# Residue replacements in a minibinder against an Adhaeribacter lipocalin

The starting design was a 92-residue minibinder that laid its second helix and the preceding loop against the strands of its target, a lipocalin family protein from Adhaeribacter. All structures and outcomes here were computed predictions, untested by experiment.

Target sequence: MLNVTKFTRLVIIFSMALALASCKKDSESAPNLWRSKIWKRGLIDKNPSTNPPGANVYYAVADCEKDDTFKFGSEGKLEWFRNNDHCGINETLKVTQTYTFNRKTKELFIDSDKYSDTYIVVEETNSQIKFYIPITRANGVENMIFLLQ

Starting binder sequence: EEARAALEAAAFAAAQEILDIPPGGRGPFGLNSVRDQAAMKDLFEALPPDEAIEDFNPSDREQQKELLRKFYERYGDRLTEEQREKILERLQ

Binder Phe29 nestled among target Phe70, Ile110, Tyr119, Phe131 and Phe146, while binder Val34 met target Ile135, Met144 and Phe146. Farther along the helix, Asp42 and Glu45 formed salt bridges with target Arg137. Binder Gln37 and Ser59 hydrogen-bonded to the target backbone at Ala60, and binder Arg61 did so at Cys87.

Each trial was built on, and compared with, the best design so far, called the parent sequence.

## Trial 1: p.Gly27Thr + p.Pro28Leu + p.Gly30Tyr + p.Arg61Phe

These four replacements gave a large predicted loss and were discarded. Both binder glycines had grazed target Trp80, Pro28 had rested on target Ile110, and Arg61 had bonded to the target backbone. The variant could not be placed reliably, so crowding of the loop and loss of that bond remained only possible explanations.

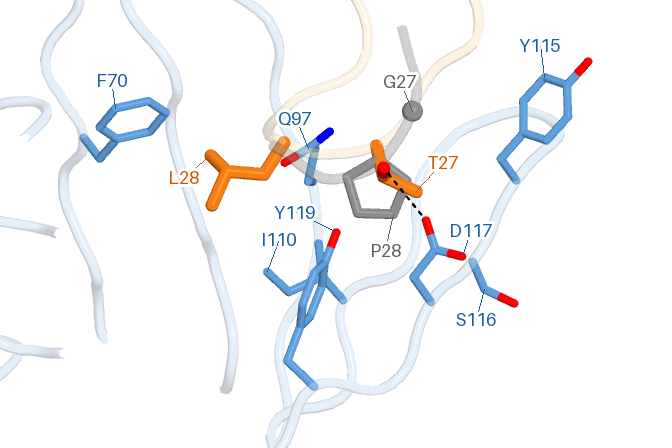
Binder p.Pro28Leu + p.Gly27Thr, with old side chains gray, new ones orange, and target residues, including Gln97, Ile110 and Tyr115, blue. Throughout, dashed lines are the polar contacts of just the one model drawn; some don't hold up in repeat predictions, and the text doesn't count them.

## Trial 2: p.Arg61Leu

On its own, p.Arg61Leu ranked lower, leaving the parent sequence unchanged. Arginine, in the third helix, had lain against target Cys87 and bonded to its backbone. A leucine side chain cannot donate that hydrogen bond, a plausible cost, although the variant's placement was uncertain.

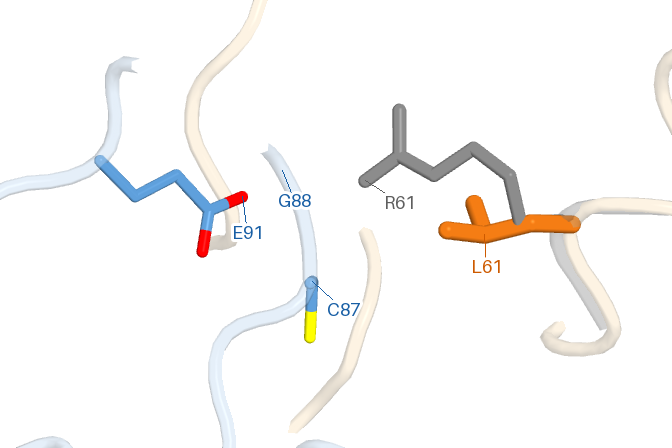
Binder p.Arg61Leu laid onto the earlier pose, beside target Cys87, Gly88 and Glu91.

## Trial 3: p.Leu31Tyr

The replacement p.Leu31Tyr was predicted to be deleterious and was dropped. Leucine, early in the second helix, had leaned on target Asp117. The larger, more polar ring may have fitted poorly, but no dependable arrangement emerged to show this.

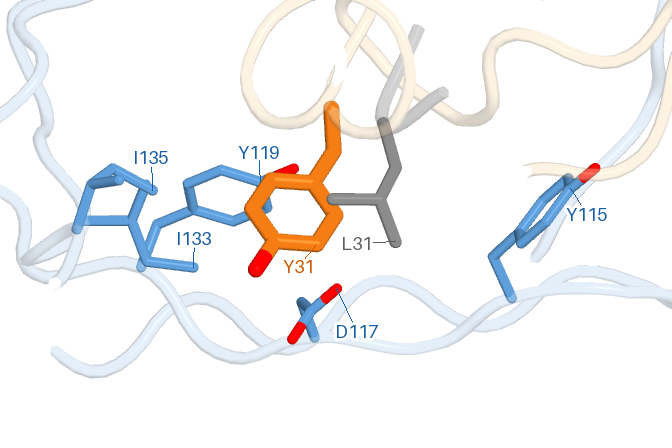
Binder p.Leu31Tyr with target Tyr115, Asp117 and Ile133.

## Trial 4: p.Gly27Asn

With p.Gly27Asn came a predicted loss, so glycine stayed. This loop residue had lightly brushed target Trp80, Gln97, Ser112 and Tyr115, whereas the variant's contacts were unresolved. Perhaps the site lacked room for a side chain, or the loop needed glycine's backbone freedom.

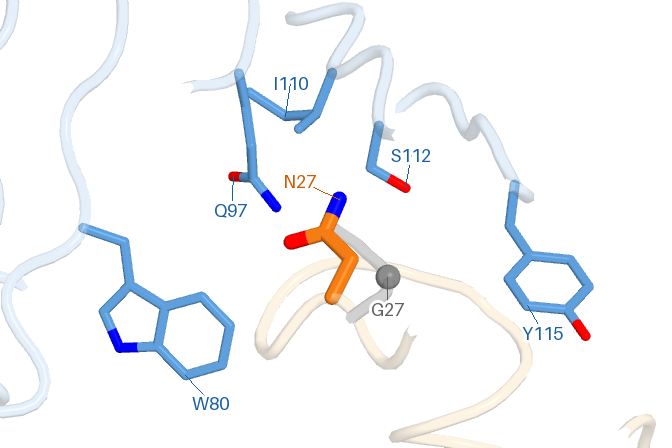
Binder p.Gly27Asn among target Trp80, Gln97, Ser112 and Tyr115.

## Trial 5: p.Gln37Phe + p.Asp60Asn + p.Arg61Pro

This combination ranked far lower and was set aside. Binder Gln37 and Arg61 had bonded to the target backbone, while Asp60 had made no lasting contact. Neither phenylalanine nor proline could supply those side-chain bonds, but without a trustworthy pose the loss could not be assigned to any one replacement.

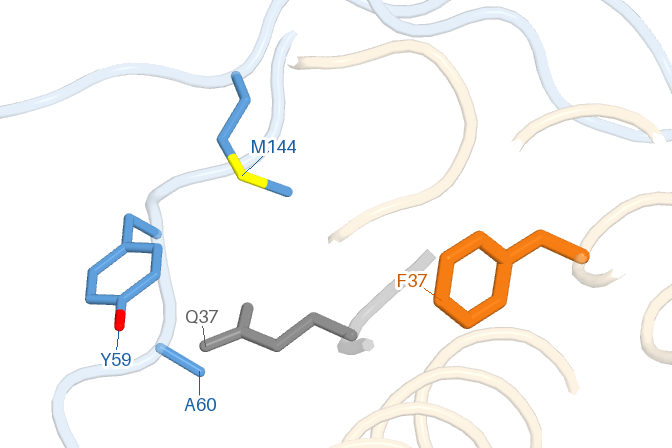
Binder p.Gln37Phe laid onto the earlier pose, near target Tyr59, Ala60 and Met144.

## Trial 6: p.Pro28Trp + p.Gln37Trp + p.Ser59Tyr

Together, these aromatic replacements were predicted to be deleterious, and the starting design remained the parent sequence. Binder Pro28 had touched target Ile110, and binder Gln37 and Ser59 had bonded to target Ala60. Bulky rings might have disrupted these close approaches, though the new complex was too uncertain to interpret.

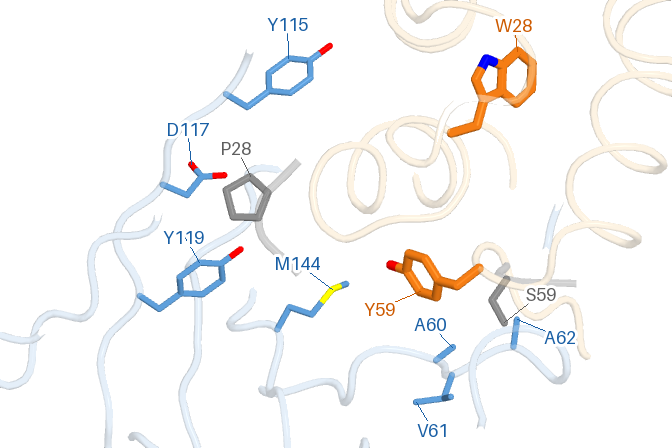
Binder p.Pro28Trp + p.Ser59Tyr laid onto the earlier pose, with target Ala60, Ala62 and Tyr115.

## Trial 7: p.Pro23Asp + p.Pro28Ala + p.Ala39Arg

This set brought a predicted gain and became the parent sequence. Binder position 28 traded contact with target Ile110 for a hydrogen bond from its own backbone to target Gln97. At previously unengaged positions, Asp23 skimmed target Lys114, and Arg39 bonded to the backbone of target Thr136, despite approaching the like charge of target Arg137. Binder Arg61 lost its hydrogen bond. The new polar contacts may have outweighed these costs, but no replacement was isolated.

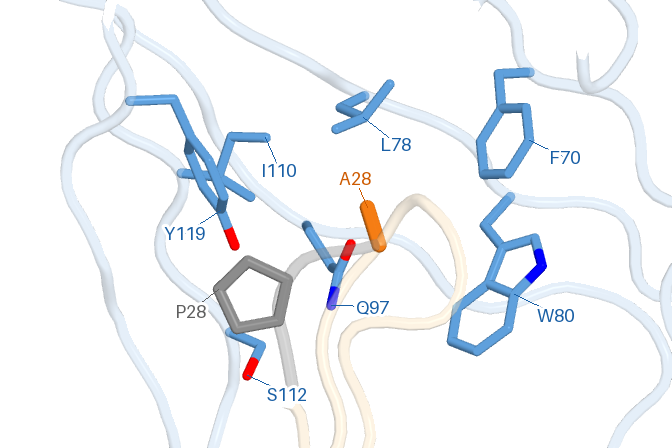
Binder p.Pro28Ala with target Phe70, Trp80, Gln97 and Ile110.

## Trial 8: p.Pro48Asn

The p.Pro48Asn variant ranked higher and was carried forward. Neither residue at this loop position engaged the target consistently. Elsewhere, binder Leu31 regained contact with target Asp117, and binder Arg61 recovered its bond to target Cys87. Removing proline's constraint may have helped indirectly.

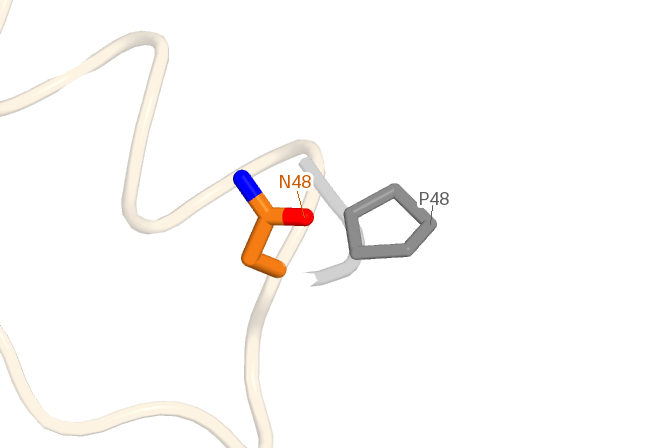
Binder p.Pro48Asn, with no target residue near enough to draw.

## Trial 9: p.Glu1Gln + p.Leu31Ile + p.Asp60Asn

Predicted to be beneficial as a group, these replacements entered the parent sequence. Binder Leu31 had touched target Tyr115 and Asp117, and isoleucine kept only Tyr115. Binder positions 1 and 60 each shed a negative charge but had no persistent partner before or after. The contacts did not explain the gain.

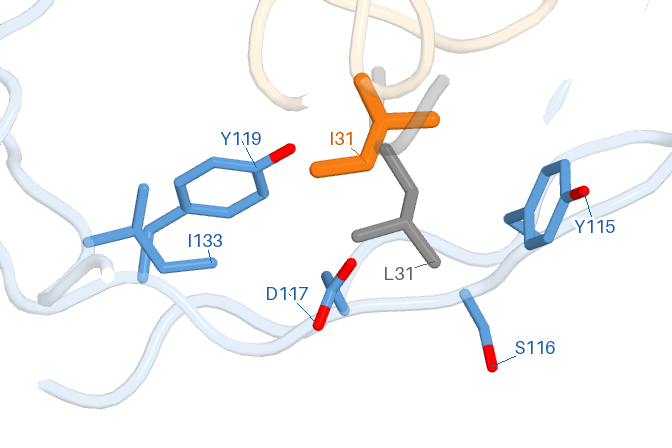
Binder p.Leu31Ile beside target Tyr115, Asp117 and Ile133.

## Trial 10: p.Ala15Leu

The replacement p.Ala15Leu produced a predicted gain and was retained. Neither side chain, in the first helix, held any contact with the target, yet the binder shifted. Its Ile31 moved from target Tyr115 to Phe146, its Arg35 formed a salt bridge with target Asp117, and its Ala38 met target Arg137. Binder Pro22 and Ser33 left target Tyr115 and Tyr59, respectively. The larger leucine may have altered the binder's internal packing and thereby reseated the interface.

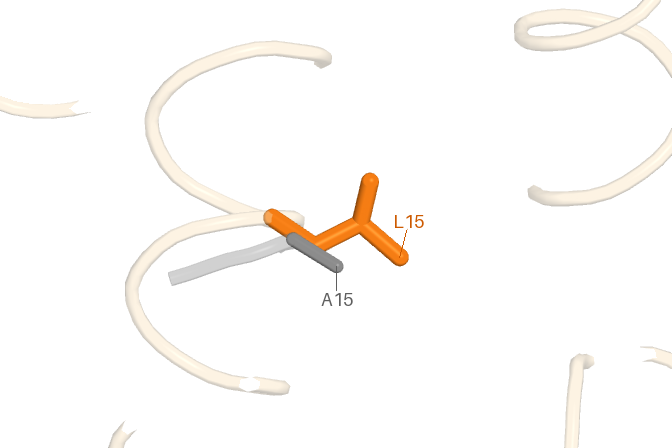
Binder p.Ala15Leu, with the old binder laid onto the new pose and no target residue in range.

## Trial 11: p.Ile31Val

Although chemically modest, p.Ile31Val caused a large predicted loss, and isoleucine stayed. Isoleucine had reached target Ile133 and Phe146, whereas valine lay against target Asp117 in a shifted pose. Binder Val34 and Gln37 recovered earlier contacts, but Ala38 left target Arg137, and binder Asn57 lost target Val57 and a bond to the backbone of target Tyr58. Valine was possibly too short to hold the hydrophobic patch.

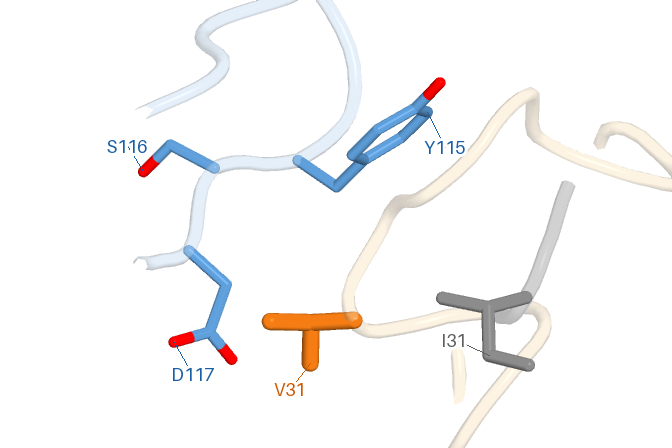
Binder p.Ile31Val near target Tyr115, Ser116 and Asp117, with the old binder laid onto the new pose.

## Trial 12: p.Arg26Glu + p.Ala28His + p.Ile31Ala + p.Arg61Asn

This variant ranked far lower and was not kept. Binder position 28 left target Ile110 and hydrogen-bonded to target Asp117, while position 26 loosened its hold on target Tyr115. Ala31 no longer reached target Ile133 or Phe146, and Asn61 lost arginine's contacts, by then including a salt bridge to target Glu65. Other contacts shifted as they had with valine, hinting that shortening residue 31 contributed.

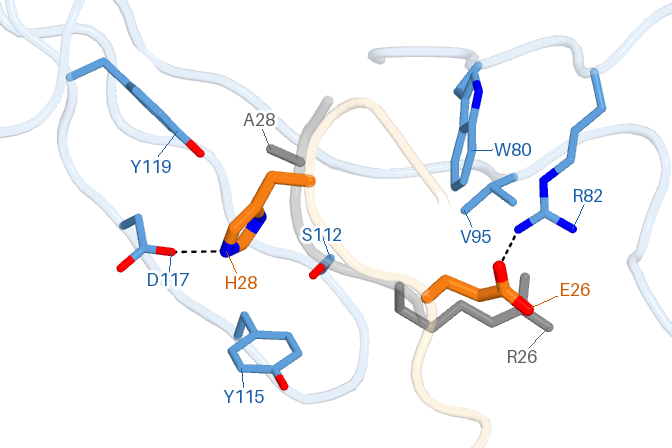
Binder p.Ala28His + p.Arg26Glu with target Trp80, Arg82, Tyr115 and Asp117.

## Trial 13: p.Ser33Leu + p.Val34Ile + p.Gln63His + p.Arg74His

These replacements were predicted to be beneficial and formed the new parent sequence. Binder Val34 had only skimmed target Ile135 and Met144, whereas isoleucine settled against both and against target Tyr59. The other three positions stayed unengaged, and binder Ile31 lost target Phe146. Better hydrophobic filling at position 34 was a reasonable explanation, though it was not tested alone.

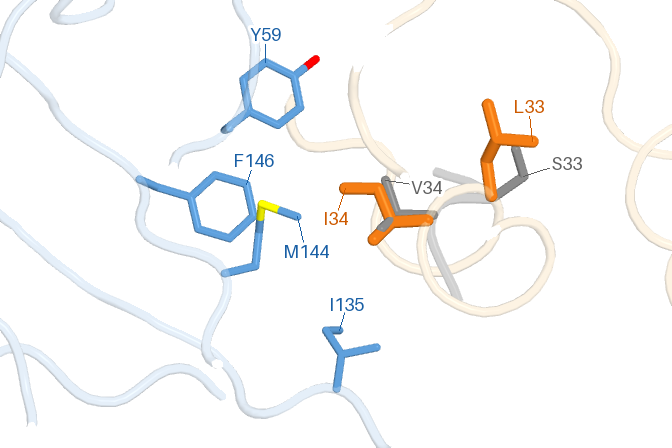
Binder p.Val34Ile + p.Ser33Leu with target Tyr59, Ile135, Met144 and Phe146.

## Trial 14: p.Ile21Ser + p.Arg26Asn + p.Asn60Val

These loop replacements gave a large predicted loss and were discarded. Binder position 21 remained marginal to target Tyr115, while position 26 exchanged glancing contacts for a bond from its backbone to target Gln97. Binder Asn60 had rested on target Ala60, but valine merely brushed target Tyr59. Such small changes did not readily account for the size of the loss.

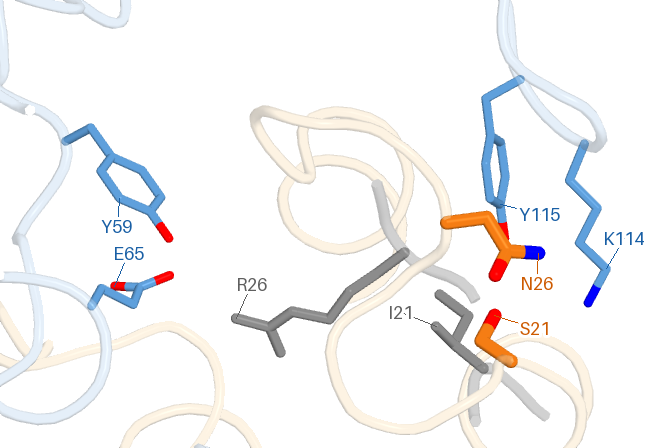
Binder p.Arg26Asn + p.Ile21Ser with target Tyr59, Glu65, Lys114 and Tyr115.

## Trial 15: p.Ala28Pro

The reversion p.Ala28Pro was predicted to be roughly neutral, and the parent sequence kept alanine. Both residues bonded through their backbone to target Arg41 and lay against target Phe70 and Trp80, with proline also touching target Gln97. In this pose, either compact side chain apparently sufficed.

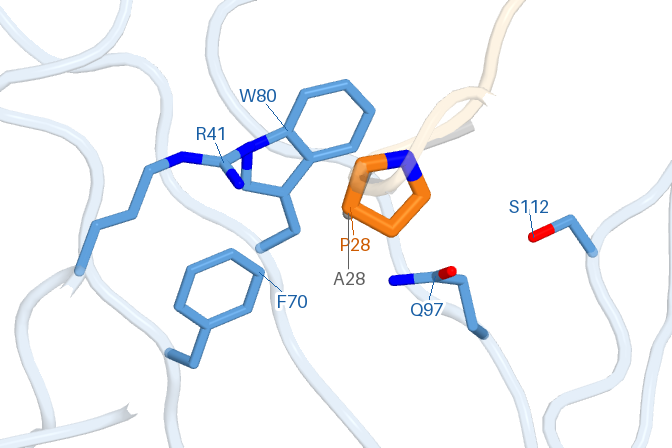
Binder p.Ala28Pro with target Arg41, Phe70, Trp80 and Gln97.

## The final design and the target's preferences

The best design came from trial 13. It ranked far higher than the start, with a confidently predicted interface.

Final binder sequence: QEARAALEAAAFAALQEILDIPDGGRGAFGINLIRDQARMKDLFEALNPDEAIEDFNPSNREHQKELLRKFYEHYGDRLTEEQREKILERLQ

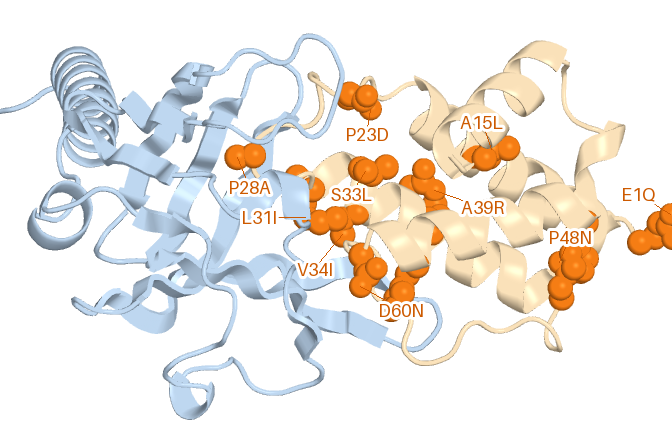
The final complex, with the target pale blue, the binder pale orange, and side chains differing from the start as orange spheres.

The predictions favored a hydrophobic center. Binder Phe29, never varied, sat against target Phe70, Ile110, Phe131 and Phe146. Isoleucine suited binder position 31, against target Ile133, and appeared to suit position 34, against target Tyr59, Ile135 and Met144. The adjoining binder loop fared best with glycine at 27 and alanine or proline at 28.

Around that center, the favored design used polar side chains. Binder Arg35 and Asp42 paired with target Asp117 and Arg137, binder Asn57 and Ser59 bonded to the target backbone, and binder Arg61 lay against target Ala62 and Cys87. Away from the interface, binder Leu15 and Asn48 each brought a predicted gain.

The predictions argued against asparagine at binder position 27, tyrosine or valine at 31, and leucine at 61. Every variant that removed Arg61 ranked lower, as did those adding aromatic bulk at 28, 30, 37 or 59, although those aromatic replacements were tried only in combination.